Q: The target is a SigE family RNA polymerase sigma factor from Catenulisporales.

Target sequence: MHDEDKSDFEQFMAARWQPLVRAAYVLTGNQQDAEDIAQTALTNAYSAWPRIRKADDVTVYVHRILINVFRTARRRRRVLEVLTSAVPERRSTAASAASESLHDRDEVAQALAQLAPRQRAVIVLRYLEDLTEAQTAAVLGCSVGTVKSQASKALAKLRTLHPEVSPEVSPIPVRPHAEPREQVAR

Starting minibinder: MKRYYELSPKQANRLSLMLLIDIIENGSPEAKRLFKLLQSKLEKGDVIISEEDYKKIIRLYKEFMA

Here is the predicted structure of the unmutated complex.
């Protein structure tokens, strides 16, 4: 019985782990914090699994766990910042391009980091995690109207940040498959 | 002949931000699909997309910058 529940949980979370880590990363702007938050959320979800599997909306339940962990971590960080004059550091130094190159230049995460925390959470839940406005409101403990207004404010902020994108690309005619060393066929 | 384009992670991330803004503002299903495509490719490490998808992304980019 416990083994069946454990297996069900592991299957469920295998599909959710990467999205949860990504959501945490966007929310915090920091890979280390994101991994810590995702691990804590995983532990909490495991403990709550009997309730989660019986929930009316499993998606809302799981994301509420994530958001609660994030809020707790953020509250703890704000206390630390007050006591230490807000030294939020080492993250930029530890963001070595070699180890995090793909995500170190994550324009989406960087732009979303400029939003107020609630605005950022709304965008993450609505558009990265594909939750409805109603689900997002349920996760955040606010009204649908608040979700809509926060999304509108987020959009206005994001448009002032304008992604300066040059579509400079290297048009390389490659097959989508790894043996393109079939130059022989030429 | 199928053509493919390789985007650098920097290019793909910047185009992803543009697509996200379009999704939030306009709800474009095409922007949403392309956004998910780029995010999936970024996760795998190589951002190689079809010429068709590349042309769609560039069209949306030009409209965004207009």

A: All structures and binding effects here are computed, not measured.

Q: Is the Y4L+K32F+K36R variant predicted to hold onto the target as well as the starting design?

A: No, it is predicted to hold on less well. The binder's Lys32 and Lys36, in helix 2, both form salt bridges with target Asp130. Phe32 merely rests against that acid, and Arg36 keeps only the hydrogen bond to the backbone of target Leu128. The lost charge pairing probably outweighs the backbone hydrogen bond that Leu4, in strand 1, gains with target Ile172. The starting design stays as the baseline.

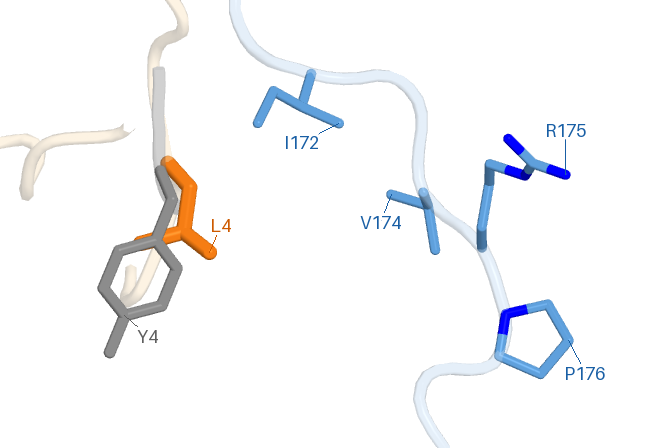
Y4L near target Ile172 and Val174, with the old side chain gray, the new one orange and target residues blue. Here and below, any dashes link polar atoms that lie close in one sampled model; a bond that most other predictions lack is treated as absent in the text.

Q: Does L17I+L42K improve predicted binding over the baseline?

A: No, predicted binding declines sharply. The binder's Leu17, in helix 1, nestles against target Val108, Ala111 and Pro163. Ile17 reaches Glu107 and Val108 instead, and binder Leu20 loses target Leu112. Isoleucine branches close to the backbone and may fit this hydrophobic patch poorly, though Lys42, at the interface's edge, could share the blame.

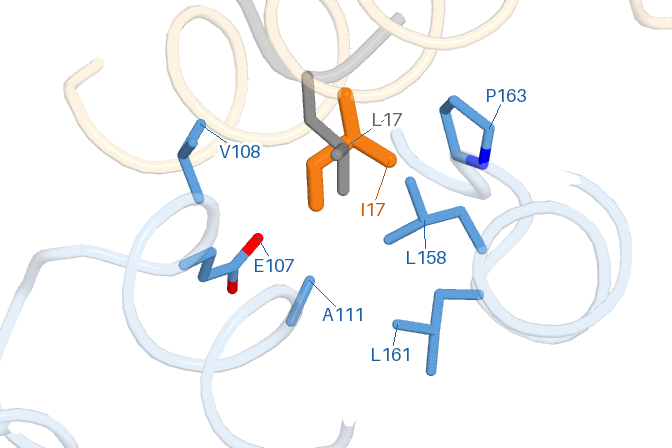
L17I among target Glu107, Val108, Ala111 and Pro163.

Q: Is L7D+K36I expected to be beneficial, detrimental or neutral?

A: Strongly detrimental, with no reliable predicted placement on the target. Isoleucine cannot reproduce binder Lys36's bonds to target Asp130 and Leu128. Binder Leu7 has no lasting target contact, but a charge there might disturb the binder's own fold.

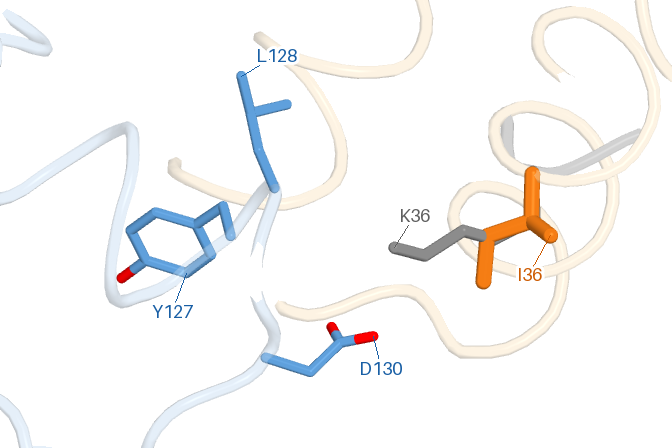
K36I, laid onto the baseline's pose, beside target Leu128 and Asp130.

Q: Would L7Q+R14Y help or hurt the modelled interaction?

A: Hurt, badly enough that the binder's position becomes uncertain. Its Arg14, in helix 1, pairs with target Glu107 and hydrogen-bonds to the backbone of Glu164. Tyrosine lacks the positive charge suited to that acidic spot, although Leu7 is also replaced again.

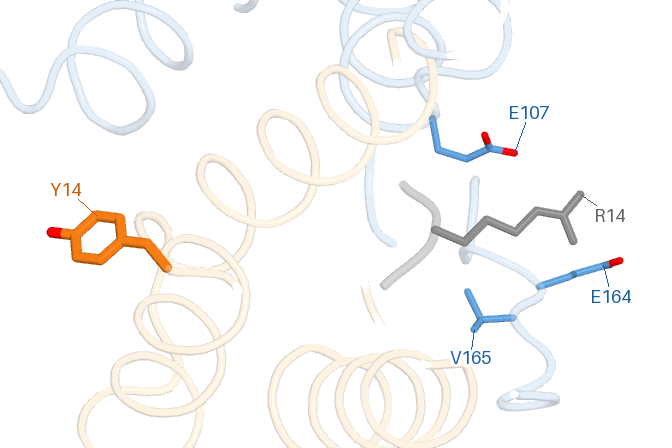
R14Y, laid onto the baseline's pose, near target Glu107, Glu164 and Val165.

Q: How does E6Y+F35W+F64E rate for predicted binding?

A: Very harmful, most likely. The binder's Phe35 touches target Val108 and Leu128, whereas bulkier Trp35 keeps only Leu128. In helix 3, Glu64 trades phenylalanine's contact with target Pro163 for a salt bridge to Arg159. Tyr6 only grazes the target, so lost hydrophobic contact is the likelier cause.

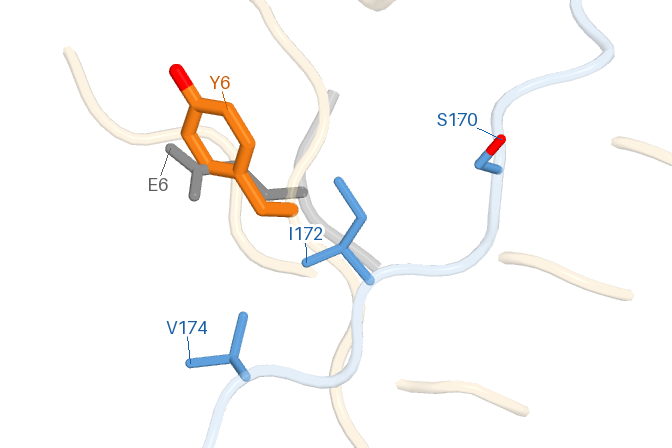
E6Y near target Ser170, Ile172 and Val174.

Q: Is E25V+L42E predicted to be better, worse or a tie?

A: Far worse, and no dependable complex emerges. The binder's Glu25 lies against target Leu155 and forms a salt bridge with Arg159, which valine cannot do. Binder Leu42 hardly meets the target, but making it acidic may add to the damage.

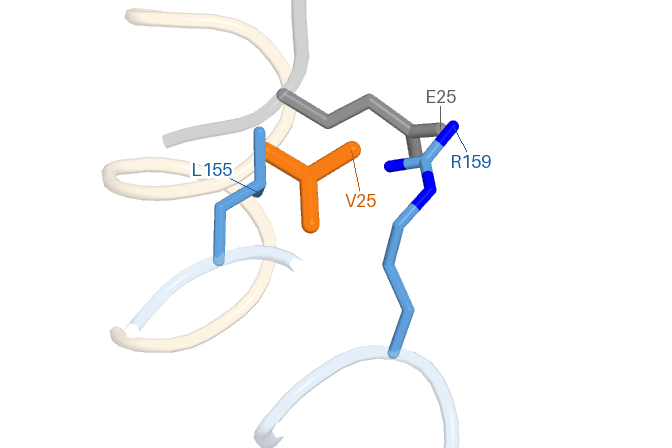
E25V beside target Leu155 and Arg159.

Q: Is the Y4Q+E6R+R14K variant expected to hold on as well as the baseline?

A: Yes, and even better in the prediction, so it becomes the baseline. Binder Lys14 keeps the salt bridge to target Glu107 and touches Pro163, while giving up Glu164. Binder Gln4 makes a backbone hydrogen bond with target Ile172, and Arg6 settles against that same residue. Binder Gln11 also bonds to the backbone of target Ser166. A closer grip on this target loop may explain the gain, but no single edit can be credited.

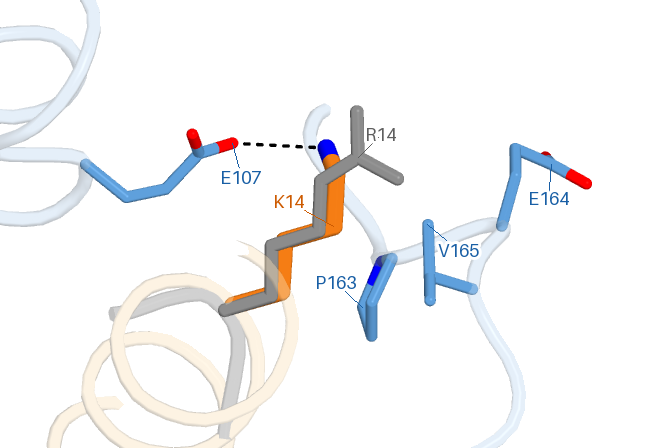
R14K among target Glu107, Pro163, Glu164 and Val165.

Q: Compared with the new baseline, does L17I+F64L improve computed binding?

A: No, computed binding falls steeply. Binder Ile17 touches target Val108 and His162 as well as leucine's partners Glu107 and Ala111, yet binder Lys14 loses its salt bridge. Binder Leu64 also gives up the phenylalanine's contact with target Pro163. Both isoleucine variants fare badly, though neither carries that edit alone.

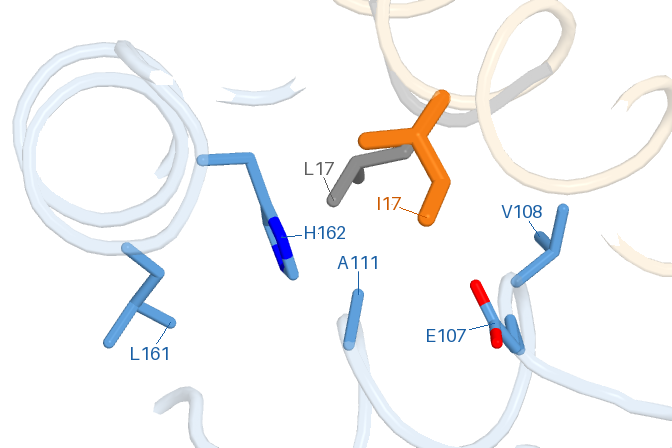
L17I among target Glu107, Val108, Ala111 and His162.

Q: Which label fits the prediction for Q11E+I58V: beneficial, detrimental or neutral?

A: Neutral, so the baseline stands. Binder Glu11 loses glutamine's hydrogen bond to target Ser166, and the shorter Val58, in helix 3, no longer reaches target Pro167 and Glu168. These contacts apparently matter little here.

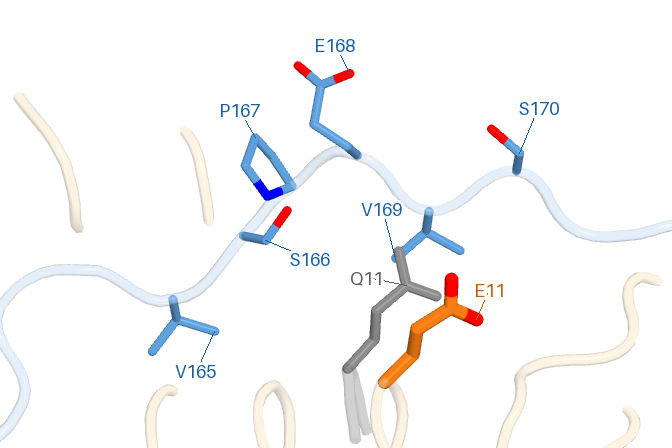
Q11E beside the target loop from Val165 to Ser170.

Q: Is K10R+I58F predicted to help or hurt?

A: Neither, really, and it is not kept. Binder Lys10 only brushes target Val165, and neither Arg10 nor Phe58 holds a steady target contact. Position 58 again lets go of target Pro167 and Glu168 without evident cost.

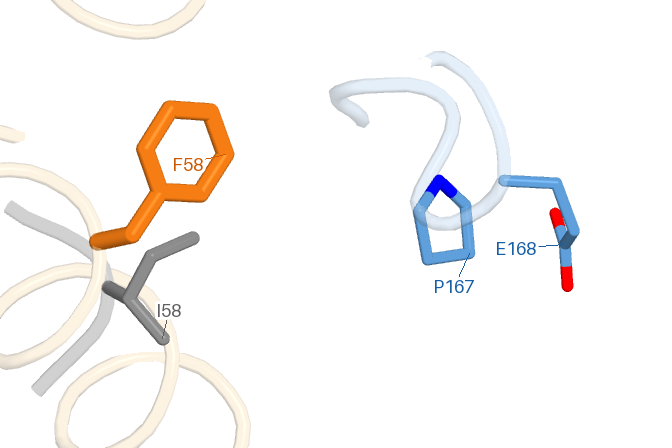
I58F near target Pro167 and Glu168.

Q: How would you rate Y5L+Q11N for modelled binding?

A: Beneficial, most likely, and it becomes the baseline. Binder Leu5 keeps tyrosine's contact with target Pro171 but drops Val169 and Ser170. Binder Asn11 retains the hydrogen bond to target Ser166 and adds contact with Val165, while binder Phe64 gains target Arg159. The shorter amide may let the loop sit closer, but the leucine could matter too.

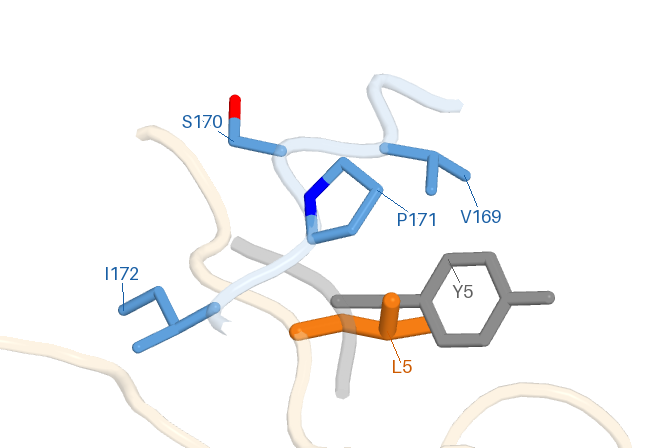
Y5L beside target Val169, Ser170 and Pro171.

Q: Does the prediction tag L7P+L17M as better, worse or a tie?

A: Worse. Binder Met17 keeps target Ala111 but exchanges Glu107 and Pro163 for Val108 and Leu158, and binder Leu20 loses target Leu112. Flexible methionine may fill the patch less snugly. Pro7 only skims target Pro171 and could also distort the binder's strand.

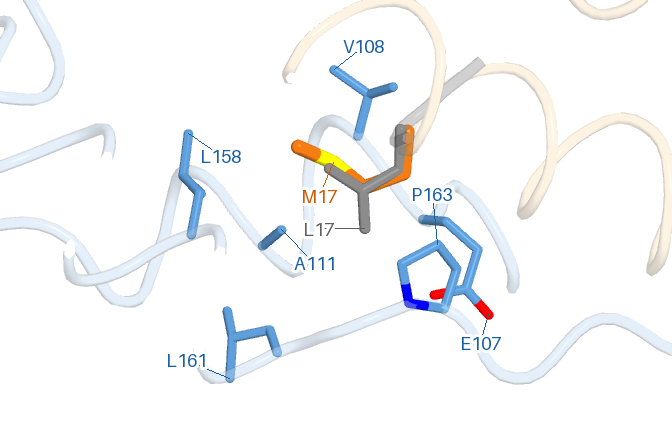
L17M among target Val108, Ala111, Leu158 and Pro163.

Q: Is the E25D+I58F variant computed to hold on as well as the baseline?

A: No, its predicted hold is weaker. Binder Asp25 keeps both target Leu155 and the Arg159 salt bridge, and position 58 is out of contact before and after. Binder Phe64 does lose target Arg159. Since I58F was tolerated earlier, the shorter acid is the likelier cause, though the contacts explain little.

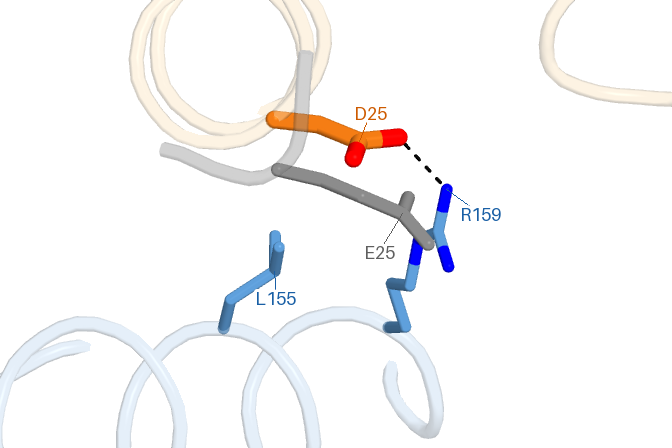
E25D beside target Leu155 and Arg159.

Q: Does K14N+M18Y improve expected binding?

A: No, expected binding declines. Binder Tyr18 gains a hydrogen bond to the backbone of target Pro163, which methionine only brushes, and a contact with Val165. But uncharged Asn14 loses the salt bridge to target Glu107, which again points to a preference for positive charge there.

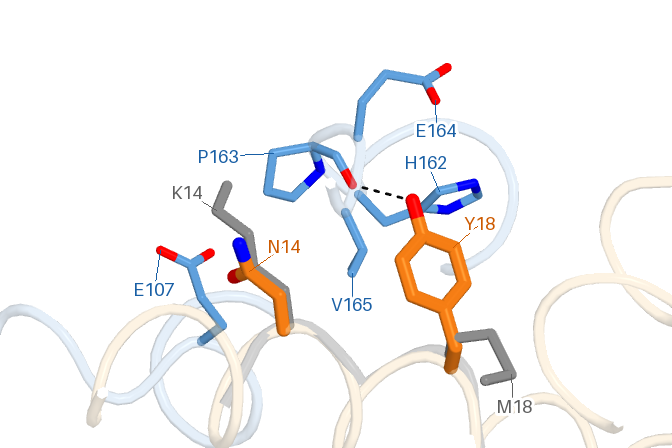
K14N+M18Y near target Glu107, Pro163 and Val165.

Q: Is I23E+Q39R predicted to be beneficial, detrimental or neutral?

A: Beneficial, and it becomes the baseline. In helix 2, binder Gln39 scarcely reaches target Val108, whereas Arg39 lies against it and forms a salt bridge with Asp106. Binder Glu23 keeps isoleucine's contact with target Tyr127 but brings negative charge near Asp130. The arginine looks the more plausible source of the gain, although it is never tried alone.

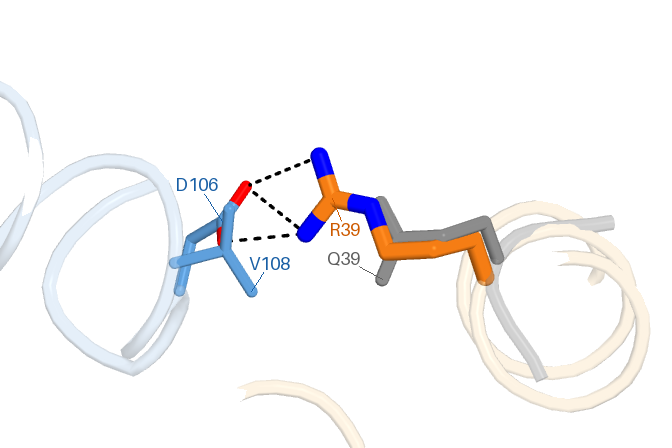
Q39R beside target Asp106 and Val108.

Q: Would E43P+Y61F help or hurt predicted binding?

A: Hurt. Binder Pro43 loses glutamate's salt bridge to target Arg22 and may disrupt helix 2. Binder Phe61 still touches target Val165 but lacks the hydroxyl to bond with its backbone. The binder shifts, and its Asn11 loses hold of target Val165, Ser166 and Val169.

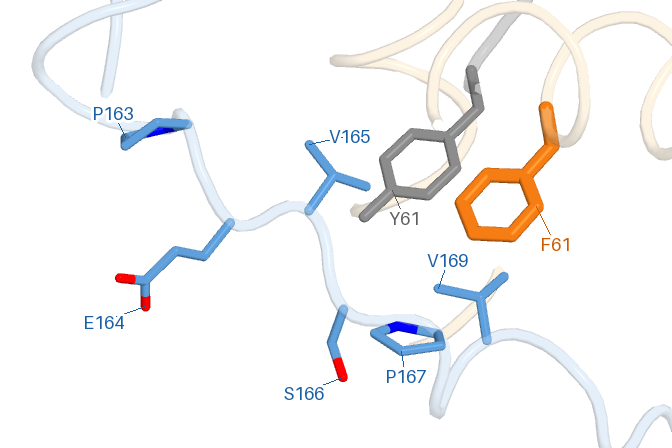
Y61F near target Val165, Ser166 and Pro167.

Q: How does Q4I+K14E+E23R rate for computed binding?

A: Harmful, most likely. Binder Ile4 keeps the backbone bond now made with target Val174, and Arg23 turns repulsion from target Asp130 into a salt bridge. However, Glu14 sets acid against acid at target Glu107, and binder Asn11 loses its loop contacts. The charge reversal at 14 probably dominates.

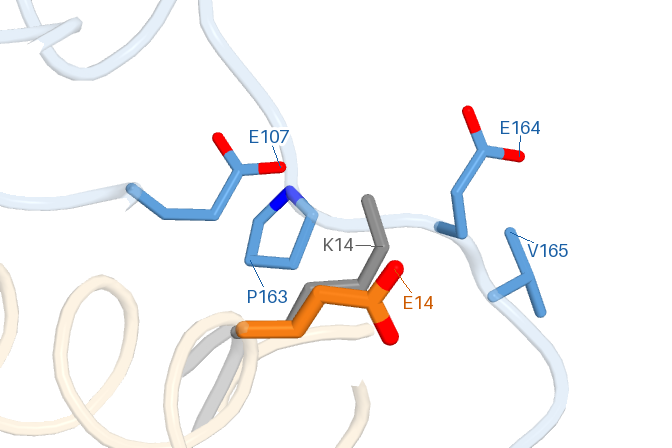
K14E near target Glu107, Pro163 and Val165.

Q: Which design is best overall?

A: The one carrying Y4Q+Y5L+E6R+Q11N+R14K+I23E+Q39R, which has a confidently modelled interface and is predicted to bind far better than the start.

Final sequence: MKRQLRLSPKNANKLSLMLLIDEIENGSPEAKRLFKLLRSKLEKGDVIISEEDYKKIIRLYKEFMA

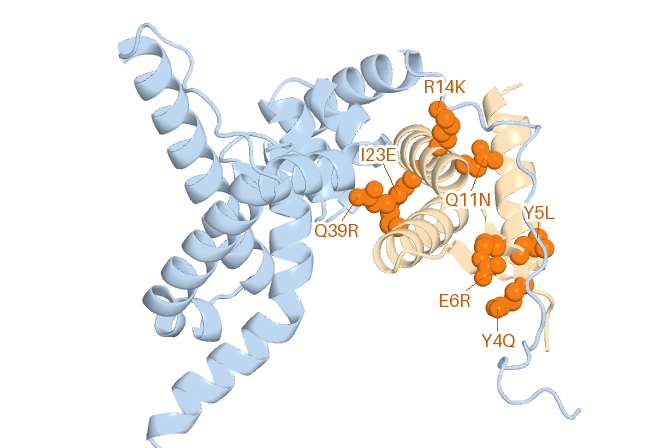
The final complex, with the target pale blue, the binder pale orange and side chains changed from the start as orange spheres.

Q: What does this target want from a binder?

A: The predictions favor a hydrophobic centre ringed by complementary charges, though grouped edits leave each position's share uncertain. At the centre, binder Leu17 meets target Val108 and Ala111, Ile24 meets Ile123, Tyr127 and Leu155, and Phe35 and Phe64 meet Leu128 and Pro163 respectively.

Around it, they favor positive binder residues at 14, 39, 32 and 36, facing target Glu107, Asp106 and, for the last pair, Asp130. Glutamates at 25 and 43 suit target Arg159 and Arg22. The target's loop from Val165 to Val174 offers backbone hydrogen bonds to binder Asn11, Tyr61 and strand 1. Binder positions 10 and 58 appear tolerant.

The predictions argue against removing those charges, shortening Glu25, or replacing Leu17, Phe35 or Phe64, even with other hydrophobic residues.